The target is a bacterial DUF3892 domain-containing protein.

Target sequence: MLTQRKERKKMSSKAIAIRLNSGCTSPKTCNDISEIKIKEGSSSSWKTKAKVYDMVKASPGSIEVDRYPYPDLVPVLSKNNEKYVRSEPNDTEHDNLLKLPQE

Starting nanobody, numbered sequentially along the chain: QVQLQESGGGLVQAGGSLRLSCAASGTGFRIKTMGWYRQAPGKEREFVATIYSSGYKLYADSVKGRFTISRDNAKNTVYLQMNSLKPEDTAVYYCAVLVKLISDPSGIERYWGQGTQVTVSS

Modelled complex:
Amino acid sequence: MLTQRKERKKMSSKAIAIRLNSGCTSPKTCNDISEIKIKEGSSSSWKTKAKVYDMVKASPGSIEVDRYPYPDLVPVLSKNNEKYVRSEPNDTEHDNLLKLPQE
Amino acid sequence: QVQLQESGGGLVQAGGSLRLSCAASGTGFRIKTMGWYRQAPGKEREFVATIYSSGYKLYADSVKGRFTISRDNAKNTVYLQMNSLKPEDTAVYYCAVLVKLISDPSGIERYWGQGTQVTVSS
């Protein structure tokens, strides 16, 4: 009758800061990011871009960028098969992930 | 509230095809993603495929090139076309819909369907 559907509430993790590749002072793409600070509940930690790639590949939609309009991170492979992430697709070079604070 | 209705599972021989459907209904939310996870007996639930509201599609490596996800926005329905099925694709497939609550923009929820059995015989 009304019992065939399951419901579950899940909180998203947030990307709150970035670190750039060594020697990079003017990032042009999200592949210039080396690490991302991920907040999970009340705690946060720095994770490599490859680790974040693996996390969002395994659980799409699990990590948002903590900057309006809060896009999801999506996993991307570069031409050289390097794992990284960017904001879910939009047509702008102004990716919200690149707009996060650098720490 | 979100309500999910899954369909399309069954038994098929290796090399065959199945198409899964999942329709989302209800009010008070905006859909972020729709997709599928699967769980084989004795294993953890694993990601299969998802489609973002932007239309961006993502696949697990194990199904890439064989499975195709698509969405009918008018019906709030997501489809998974599964081709070239293998015995290792045998699992319960769960529709998963991630939503953002209209009344609480920080409120993000994931809803799961009841699951549909897919059995691929050799």
């Amino acid at each position: 009758m009304l019992t065939q559907r399951k419901e579950r509430k899940k909180m998203s993790s947030k990307a709150i800061a970035i670190r750039l590749n060594s020697g990079c002072t003017s990032p042009k793409t999200c592949n210039d990011i080396s690490e991302i600070k991920i907040k999970e509940g009340s705690s946060s930690s720095w994770k490599t871009k490859a680790k974040v790639y693996d996390m969002v590949k395994a659980s799409p939609g699990s990590i948002e960028v903590d900057r309006y309009p809060y896009p999801d991170l999506v996993p991307v492979l570069s031409k050289n098969n390097e794992k990284y992430v960017r904001s879910e697709p939009n047509d702008t070079e102004h990716d919200n992930l690149l707009k996060l604070p650098q720490e | 509230q979100v309500q999910l209705q899954e369909s399309g599972g069954g038994l098929v021989q290796a090399g065959g095809s199945l198409r899964l459907s999942c329709a989302a209904s209800g009010t008070g939310f905006r859909i972020k993603t729709m997709g599928w996870y699967r769980q084989a007996p004795g294993k953890e639930r694993e990601f299969v495929a998802t489609i973002y509201s932007s239309g961006y599609k993502l696949y697990a490596d194990s199904v890439k090139g064989r499975f195709t996800i698509s969405r009918d926005n008018a019906k709030n329905t997501v489809y998974l076309q599964m081709n070239s099925l293998k015995p290792e694709d045998t699992a319960v497939y769960y529709c998963a819909v991630l939503v953002k609550l209209i009344s609480d923009p920080s409120g993000i929820e994931r809803y799961w369907g009841q699951g549909t059995q897919v059995t691929v015989s050799s």

All structures and binding outcomes here are computed predictions, not experimental measurements.

## Positions 108 and 111

Problem: What does I108L/Y111E do in CDR3?

Solution: Predicted binding is essentially unchanged, so the starting design remains the baseline. Residue 108 shifts from target E64 to S12, and E111 rests against target K6, which the tyrosine only grazed. Binder Q114 loses contact with target Q4.

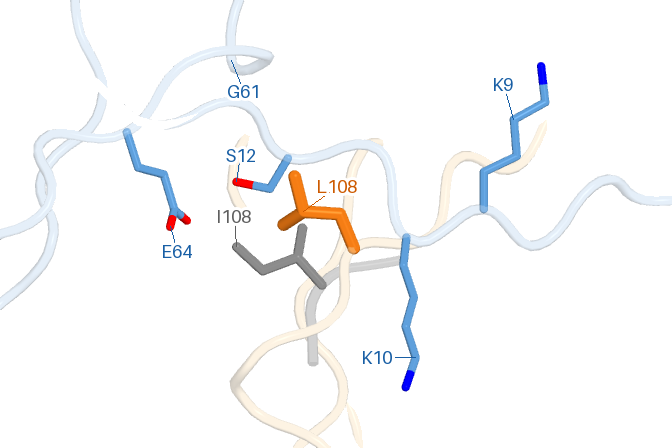
I108L near target S12 and E64, with the old side chain gray, the new orange and target residues blue. In every panel, a dashed line is a polar contact in that particular model; the discussion ignores those that don't recur across predictions.

## Positions 50 and 52

Problem: How does CDR2 respond to T50W/Y52A?

Solution: The mutant is predicted to bind far more weakly and cannot be placed reliably. In the baseline both residues touch target P60, and Y52 also covers D72, V74 and E88. Alanine removes that broad ring, while tryptophan may crowd the proline.

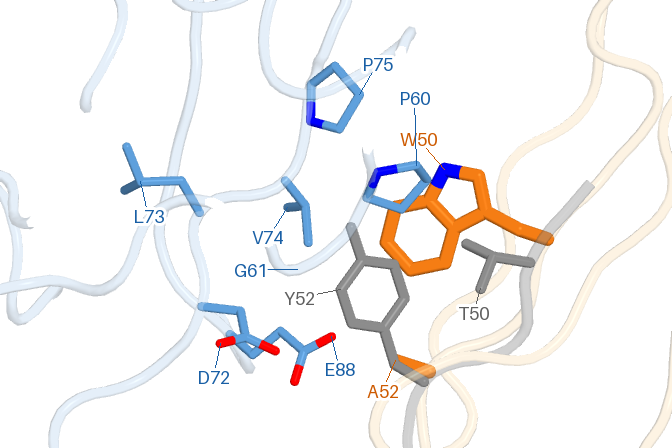
T50W/Y52A beside target P60, D72 and V74.

## Positions 50 and 110

Problem: What follows from T50S/R110L?

Solution: Predicted binding is improved, and this becomes the baseline. S50 keeps the contact with target P60. In CDR3, R110 only skimmed target R8 and K9, whereas L110 lies against E7 with a backbone hydrogen bond. Removing a positive charge near this basic stretch may help. Binder T33 and Y37 also gain hydrogen bonds to the target backbone.

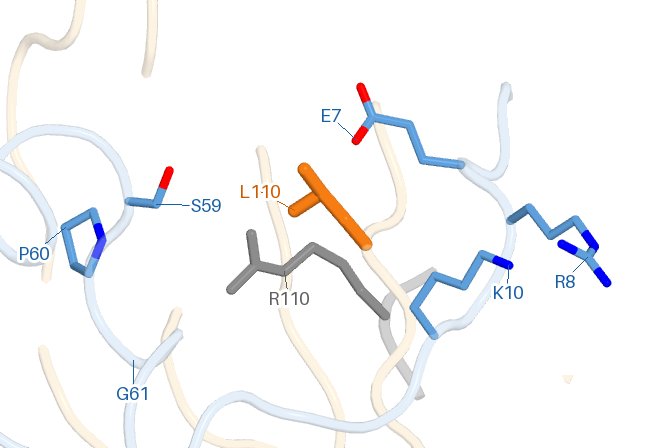
R110L near target E7, R8 and K10.

## Positions 32 and 108

Problem: What happens with K32Y/I108W?

Solution: Predicted binding is much weaker, with no dependable pose. K32 in CDR1 forms salt bridges with target E64 and D72, which neutral tyrosine cannot make. Tryptophan may also be too large where I108 meets target S12.

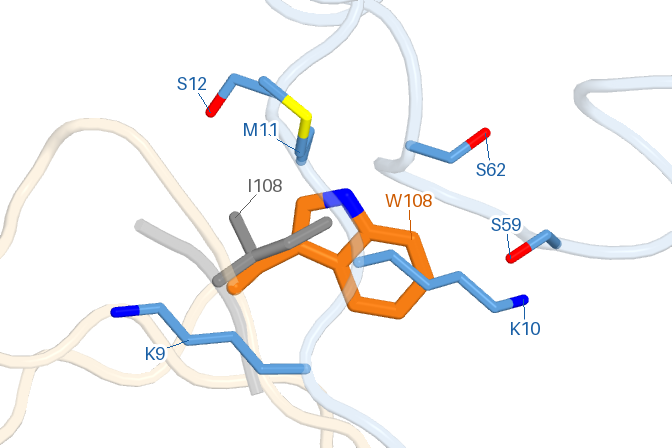
I108W near target K10, M11 and S12.

## Positions 52 and 101

Problem: How does Y52M/L101H fare?

Solution: It is computed to be strongly unfavorable. Methionine still touches target P60 and V74 but lacks the tyrosine's hydroxyl, and the hydrogen bonds to the backbone of target G61 and L73 vanish. In CDR3, H101 loses the leucine's contact with target K9.

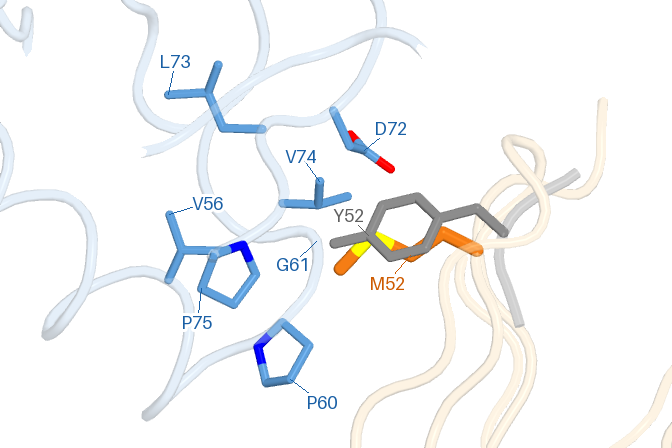
Y52M among target P60, G61, L73 and V74.

## Positions 52 and 58

Problem: What is the effect of Y52E/L58V in CDR2?

Solution: Predicted binding is sharply reduced, and no reliable complex emerges. Glutamate replaces the ring with a negative charge, probably near target D72. The shorter valine may not span target K57, P60 and P75 as leucine does.

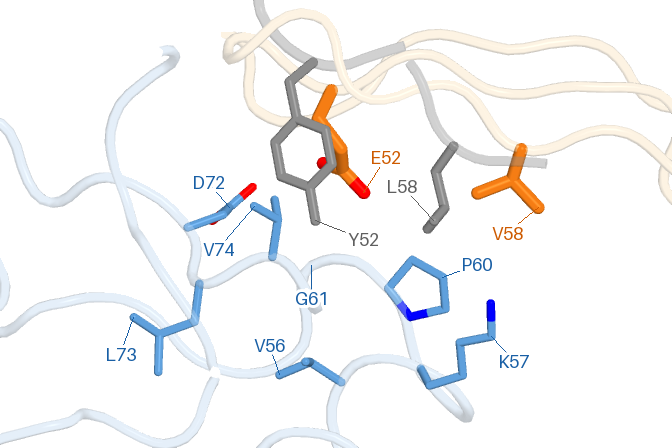
Y52E/L58V near target K57, P60 and D72.

## Positions 58 and 104

Problem: What does L58Y/D104H change?

Solution: This mutant is predicted to bind much more weakly. Y58 gains a hydrogen bond to target Y53 but leaves P60. In CDR3, histidine gives up the salt bridge from D104 to target K9, and binder D61 loses its bridge to target K57. The lost charge pairs may outweigh the new bond.

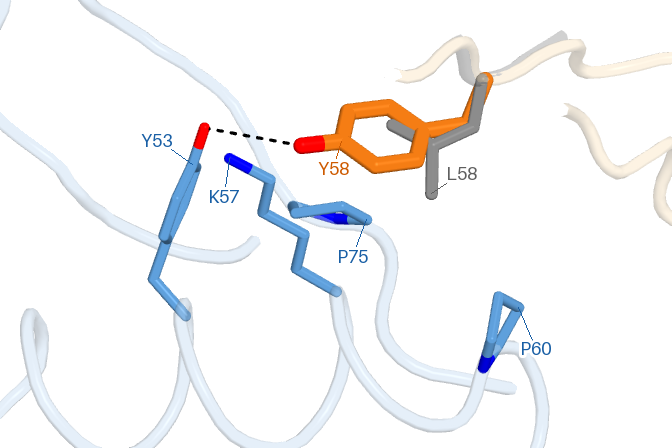
L58Y with target Y53, K57, P60 and P75.

## Positions 33 and 56

Problem: Where does T33G/Y56W lead?

Solution: Predicted binding is far weaker, and the placement is uncertain. T33 in CDR1 touches target P60 and hydrogen-bonds to its backbone, while Y56 in CDR2 touches target V74 and bonds to the P75 backbone. Neither replacement has a hydroxyl, which may matter at either site.

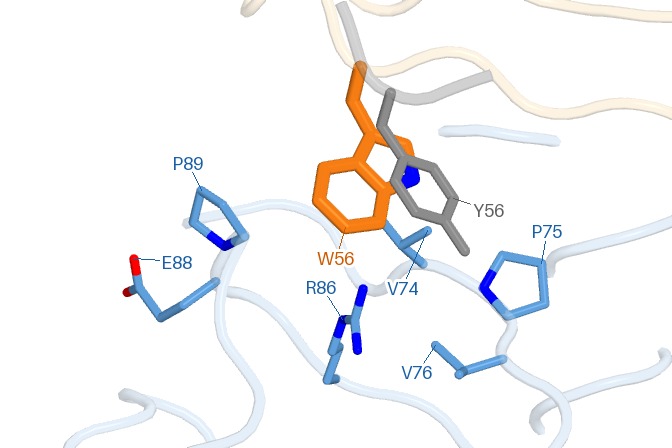
Y56W near target V74, P75 and P89.

## Positions 52 and 56

Problem: What comes of Y52L/Y56F?

Solution: Predicted binding is reduced. L52 retains only target D72 from the tyrosine's neighbors. F56 still touches target V74 but, without a hydroxyl, loses the bond to the P75 backbone. Hydrophobic contact alone seems insufficient for this pair.

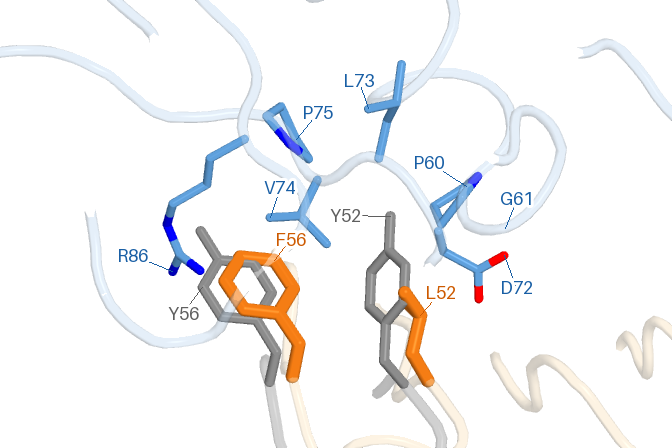
Y52L/Y56F near target D72, V74 and P75.

## Positions 100 and 109

Problem: How does CDR3 respond to K100R/E109K?

Solution: The pair is computed to be unfavorable. R100 preserves the salt bridge to target E64, while residue 109 swaps its bridge to target K6 for one to E7. Backbone hydrogen bonds to target Q4, E7 and G61 disappear, suggesting that the charge reversal unsettles the fit.

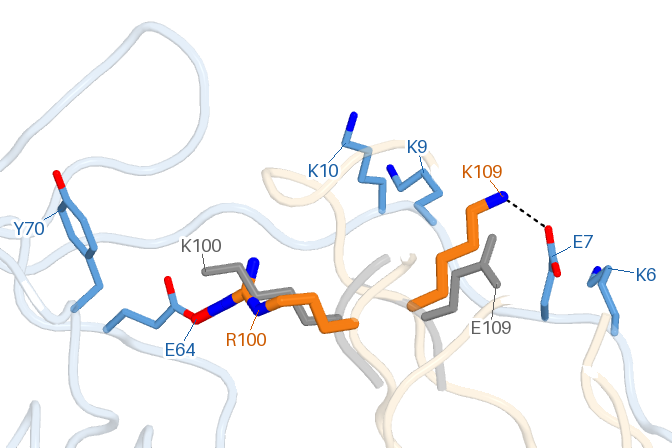
K100R/E109K near target K6, E7 and E64.

## Positions 58 and 107

Problem: What does L58D/G107V do?

Solution: The mutant is predicted to bind more tightly and becomes the baseline. D58 in CDR2 gives up leucine's contacts with target P60 and P75 but forms a salt bridge with K57. In CDR3, V107 rests against target R8, whereas glycine hardly reached the target. Either replacement could account for the gain.

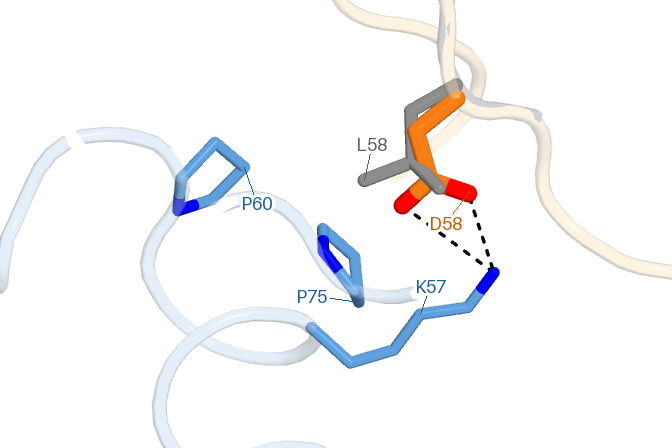
L58D with target K57, P60 and P75.

## Positions 100 and 106

Problem: What happens in CDR3 with K100Y/S106Y?

Solution: Predicted binding is greatly reduced. Y106 still touches target M11, with its backbone hydrogen bond moving to S12. Y100 has no lasting target contact, so losing the lysine's salt bridge to target E64 is a likely cost, despite new hydrogen bonds elsewhere.

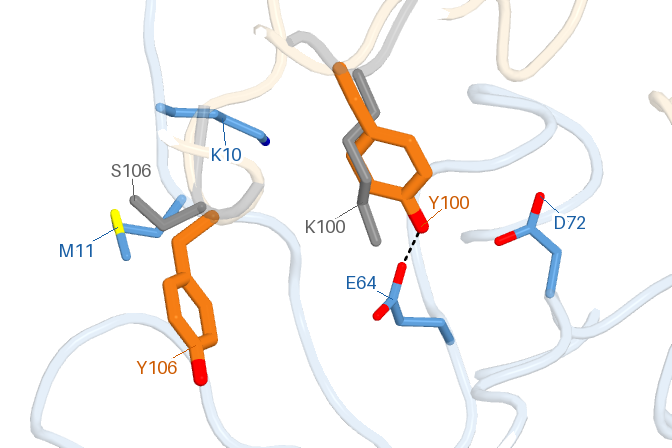
K100Y/S106Y near target M11 and E64.

## Positions 109 and 110

Problem: How does E109K/L110E fare?

Solution: Predicted binding is weaker, although K109 forms a salt bridge with target E7 and E110 with target R8. The bridge from E109 to target K6 and the backbone bond from L110 to target E7 are lost. New charge pairs apparently do not make up for the old arrangement.

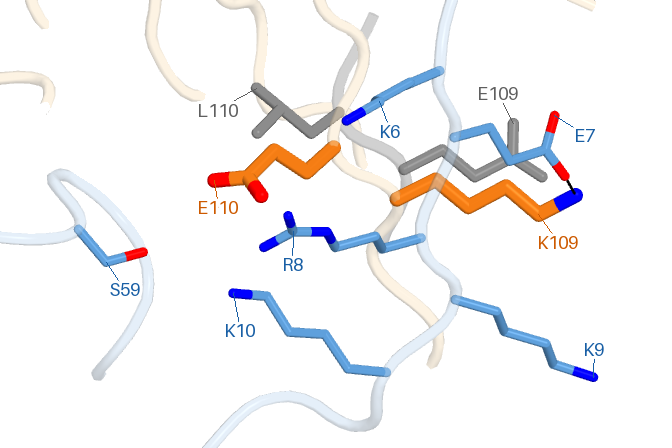
E109K/L110E near target K6, E7 and R8.

## Positions 109 and 110 again

Problem: What about E109L/L110R?

Solution: This is computed to be unfavorable. L109 touches target K9 but cannot form the salt bridge to K6. R110 leaves target E7 and hydrogen-bonds to S59, bringing its charge close to target K10, where repulsion is plausible.

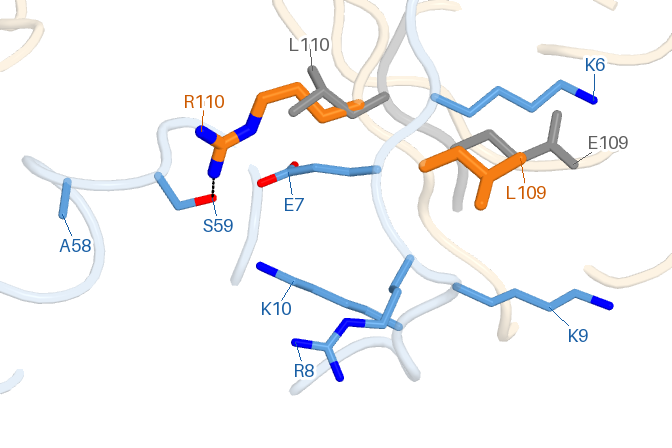
E109L/L110R near target K6, K10 and S59.

## Positions 33 and 108

Problem: What is the effect of T33L/I108Y?

Solution: The mutant is predicted to bind far more weakly, without a trustworthy pose. T33 sits against target P60, and I108 lies along target K9 and S12, with a backbone hydrogen bond to K9. Both replacements add bulk that these sites may not accommodate.

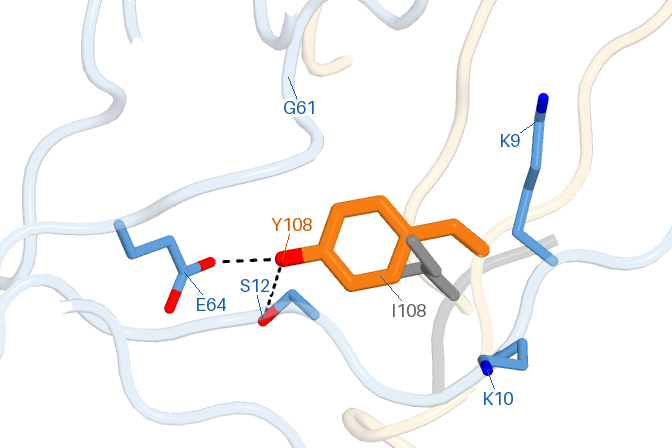
I108Y near target K9, K10 and S12.

## Positions 33 and 50

Problem: What does T33S/S50T change?

Solution: Predicted binding is stronger, making this the baseline. Both residues still touch target P60, and S33 restores a hydrogen bond to its backbone, perhaps because the smaller side chain fits more easily. Binder Y52 and L98 gain contacts with target V56 and S59, respectively. Threonine's return at 50 suggests that serine was not essential there.

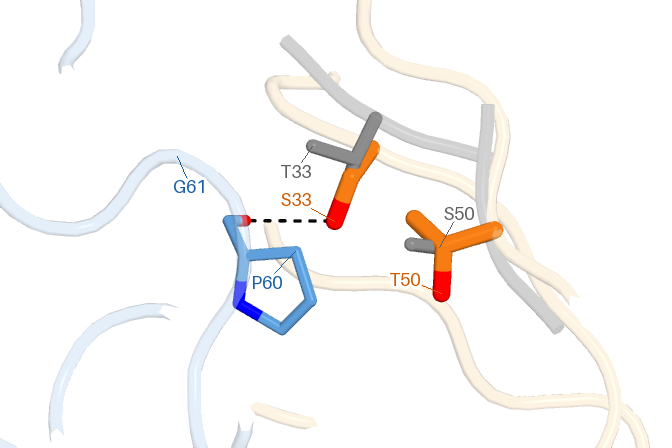
T33S/S50T beside target P60 and G61.

## Positions 52 and 105

Problem: What follows from Y52W/P105S?

Solution: Predicted binding is much weaker, and the complex cannot be modelled with confidence. Y52 nestles among target V56, P60, G61, V74 and P75, where tryptophan may not fit. In CDR3, serine could loosen the backbone through which P105 hydrogen-bonds to target S12.

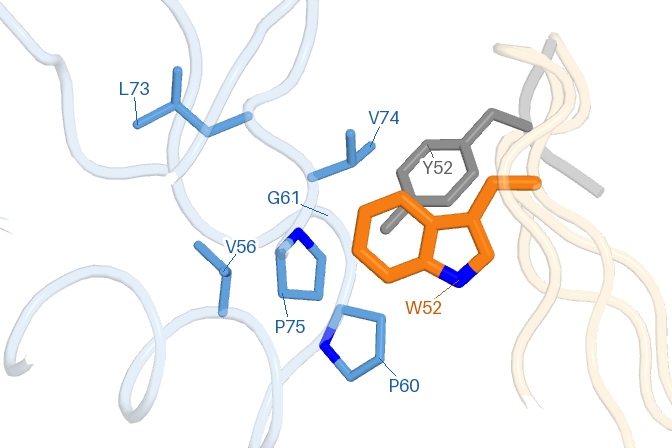
Y52W among target V56, P60, V74 and P75.

## What the predictions favor

The best design carries T33S/L58D/G107V/R110L. It has a confidently modelled interface and is predicted to bind far more tightly than the start.

Final sequence: QVQLQESGGGLVQAGGSLRLSCAASGTGFRIKSMGWYRQAPGKEREFVATIYSSGYKDYADSVKGRFTISRDNAKNTVYLQMNSLKPEDTAVYYCAVLVKLISDPSVIELYWGQGTQVTVSS

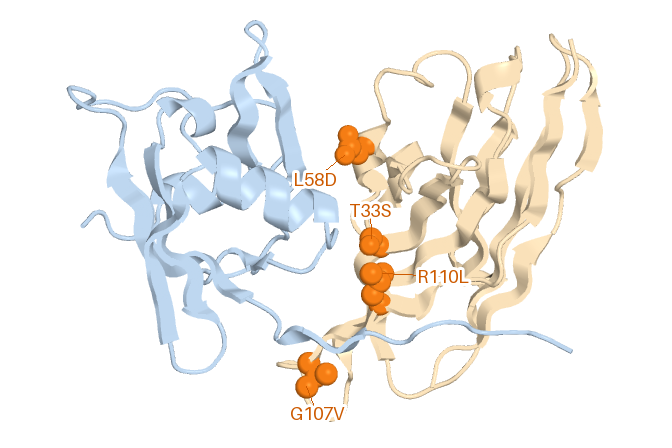
The final complex, with the target pale blue, the binder pale orange and changed side chains as orange spheres.

Because replacements came in pairs, individual preferences are inferences. Around target P60, V74 and P75, the predictions favor small hydroxyl side chains at binder positions 33 and 50, and tyrosines at 52 and 56. Every mutant replacing either tyrosine has weaker predicted binding.

Complementary charges surround that patch: binder K32 and K100 meet target E64, K32 also reaches D72, and binder D58 meets target K57.

CDR3 follows the target's basic N-terminal stretch, with backbone hydrogen bonds from binder P105, S106 and I108 to target S12 or K10. Here the predictions favor aliphatic residues at 107, 108 and 110 and glutamate at 109, although V107 and L110 have no clear contacts in the final model. They argue against aromatic replacements at 32, 100 or 108, added bulk at 33 or 50, and positive charge at 109 or 110.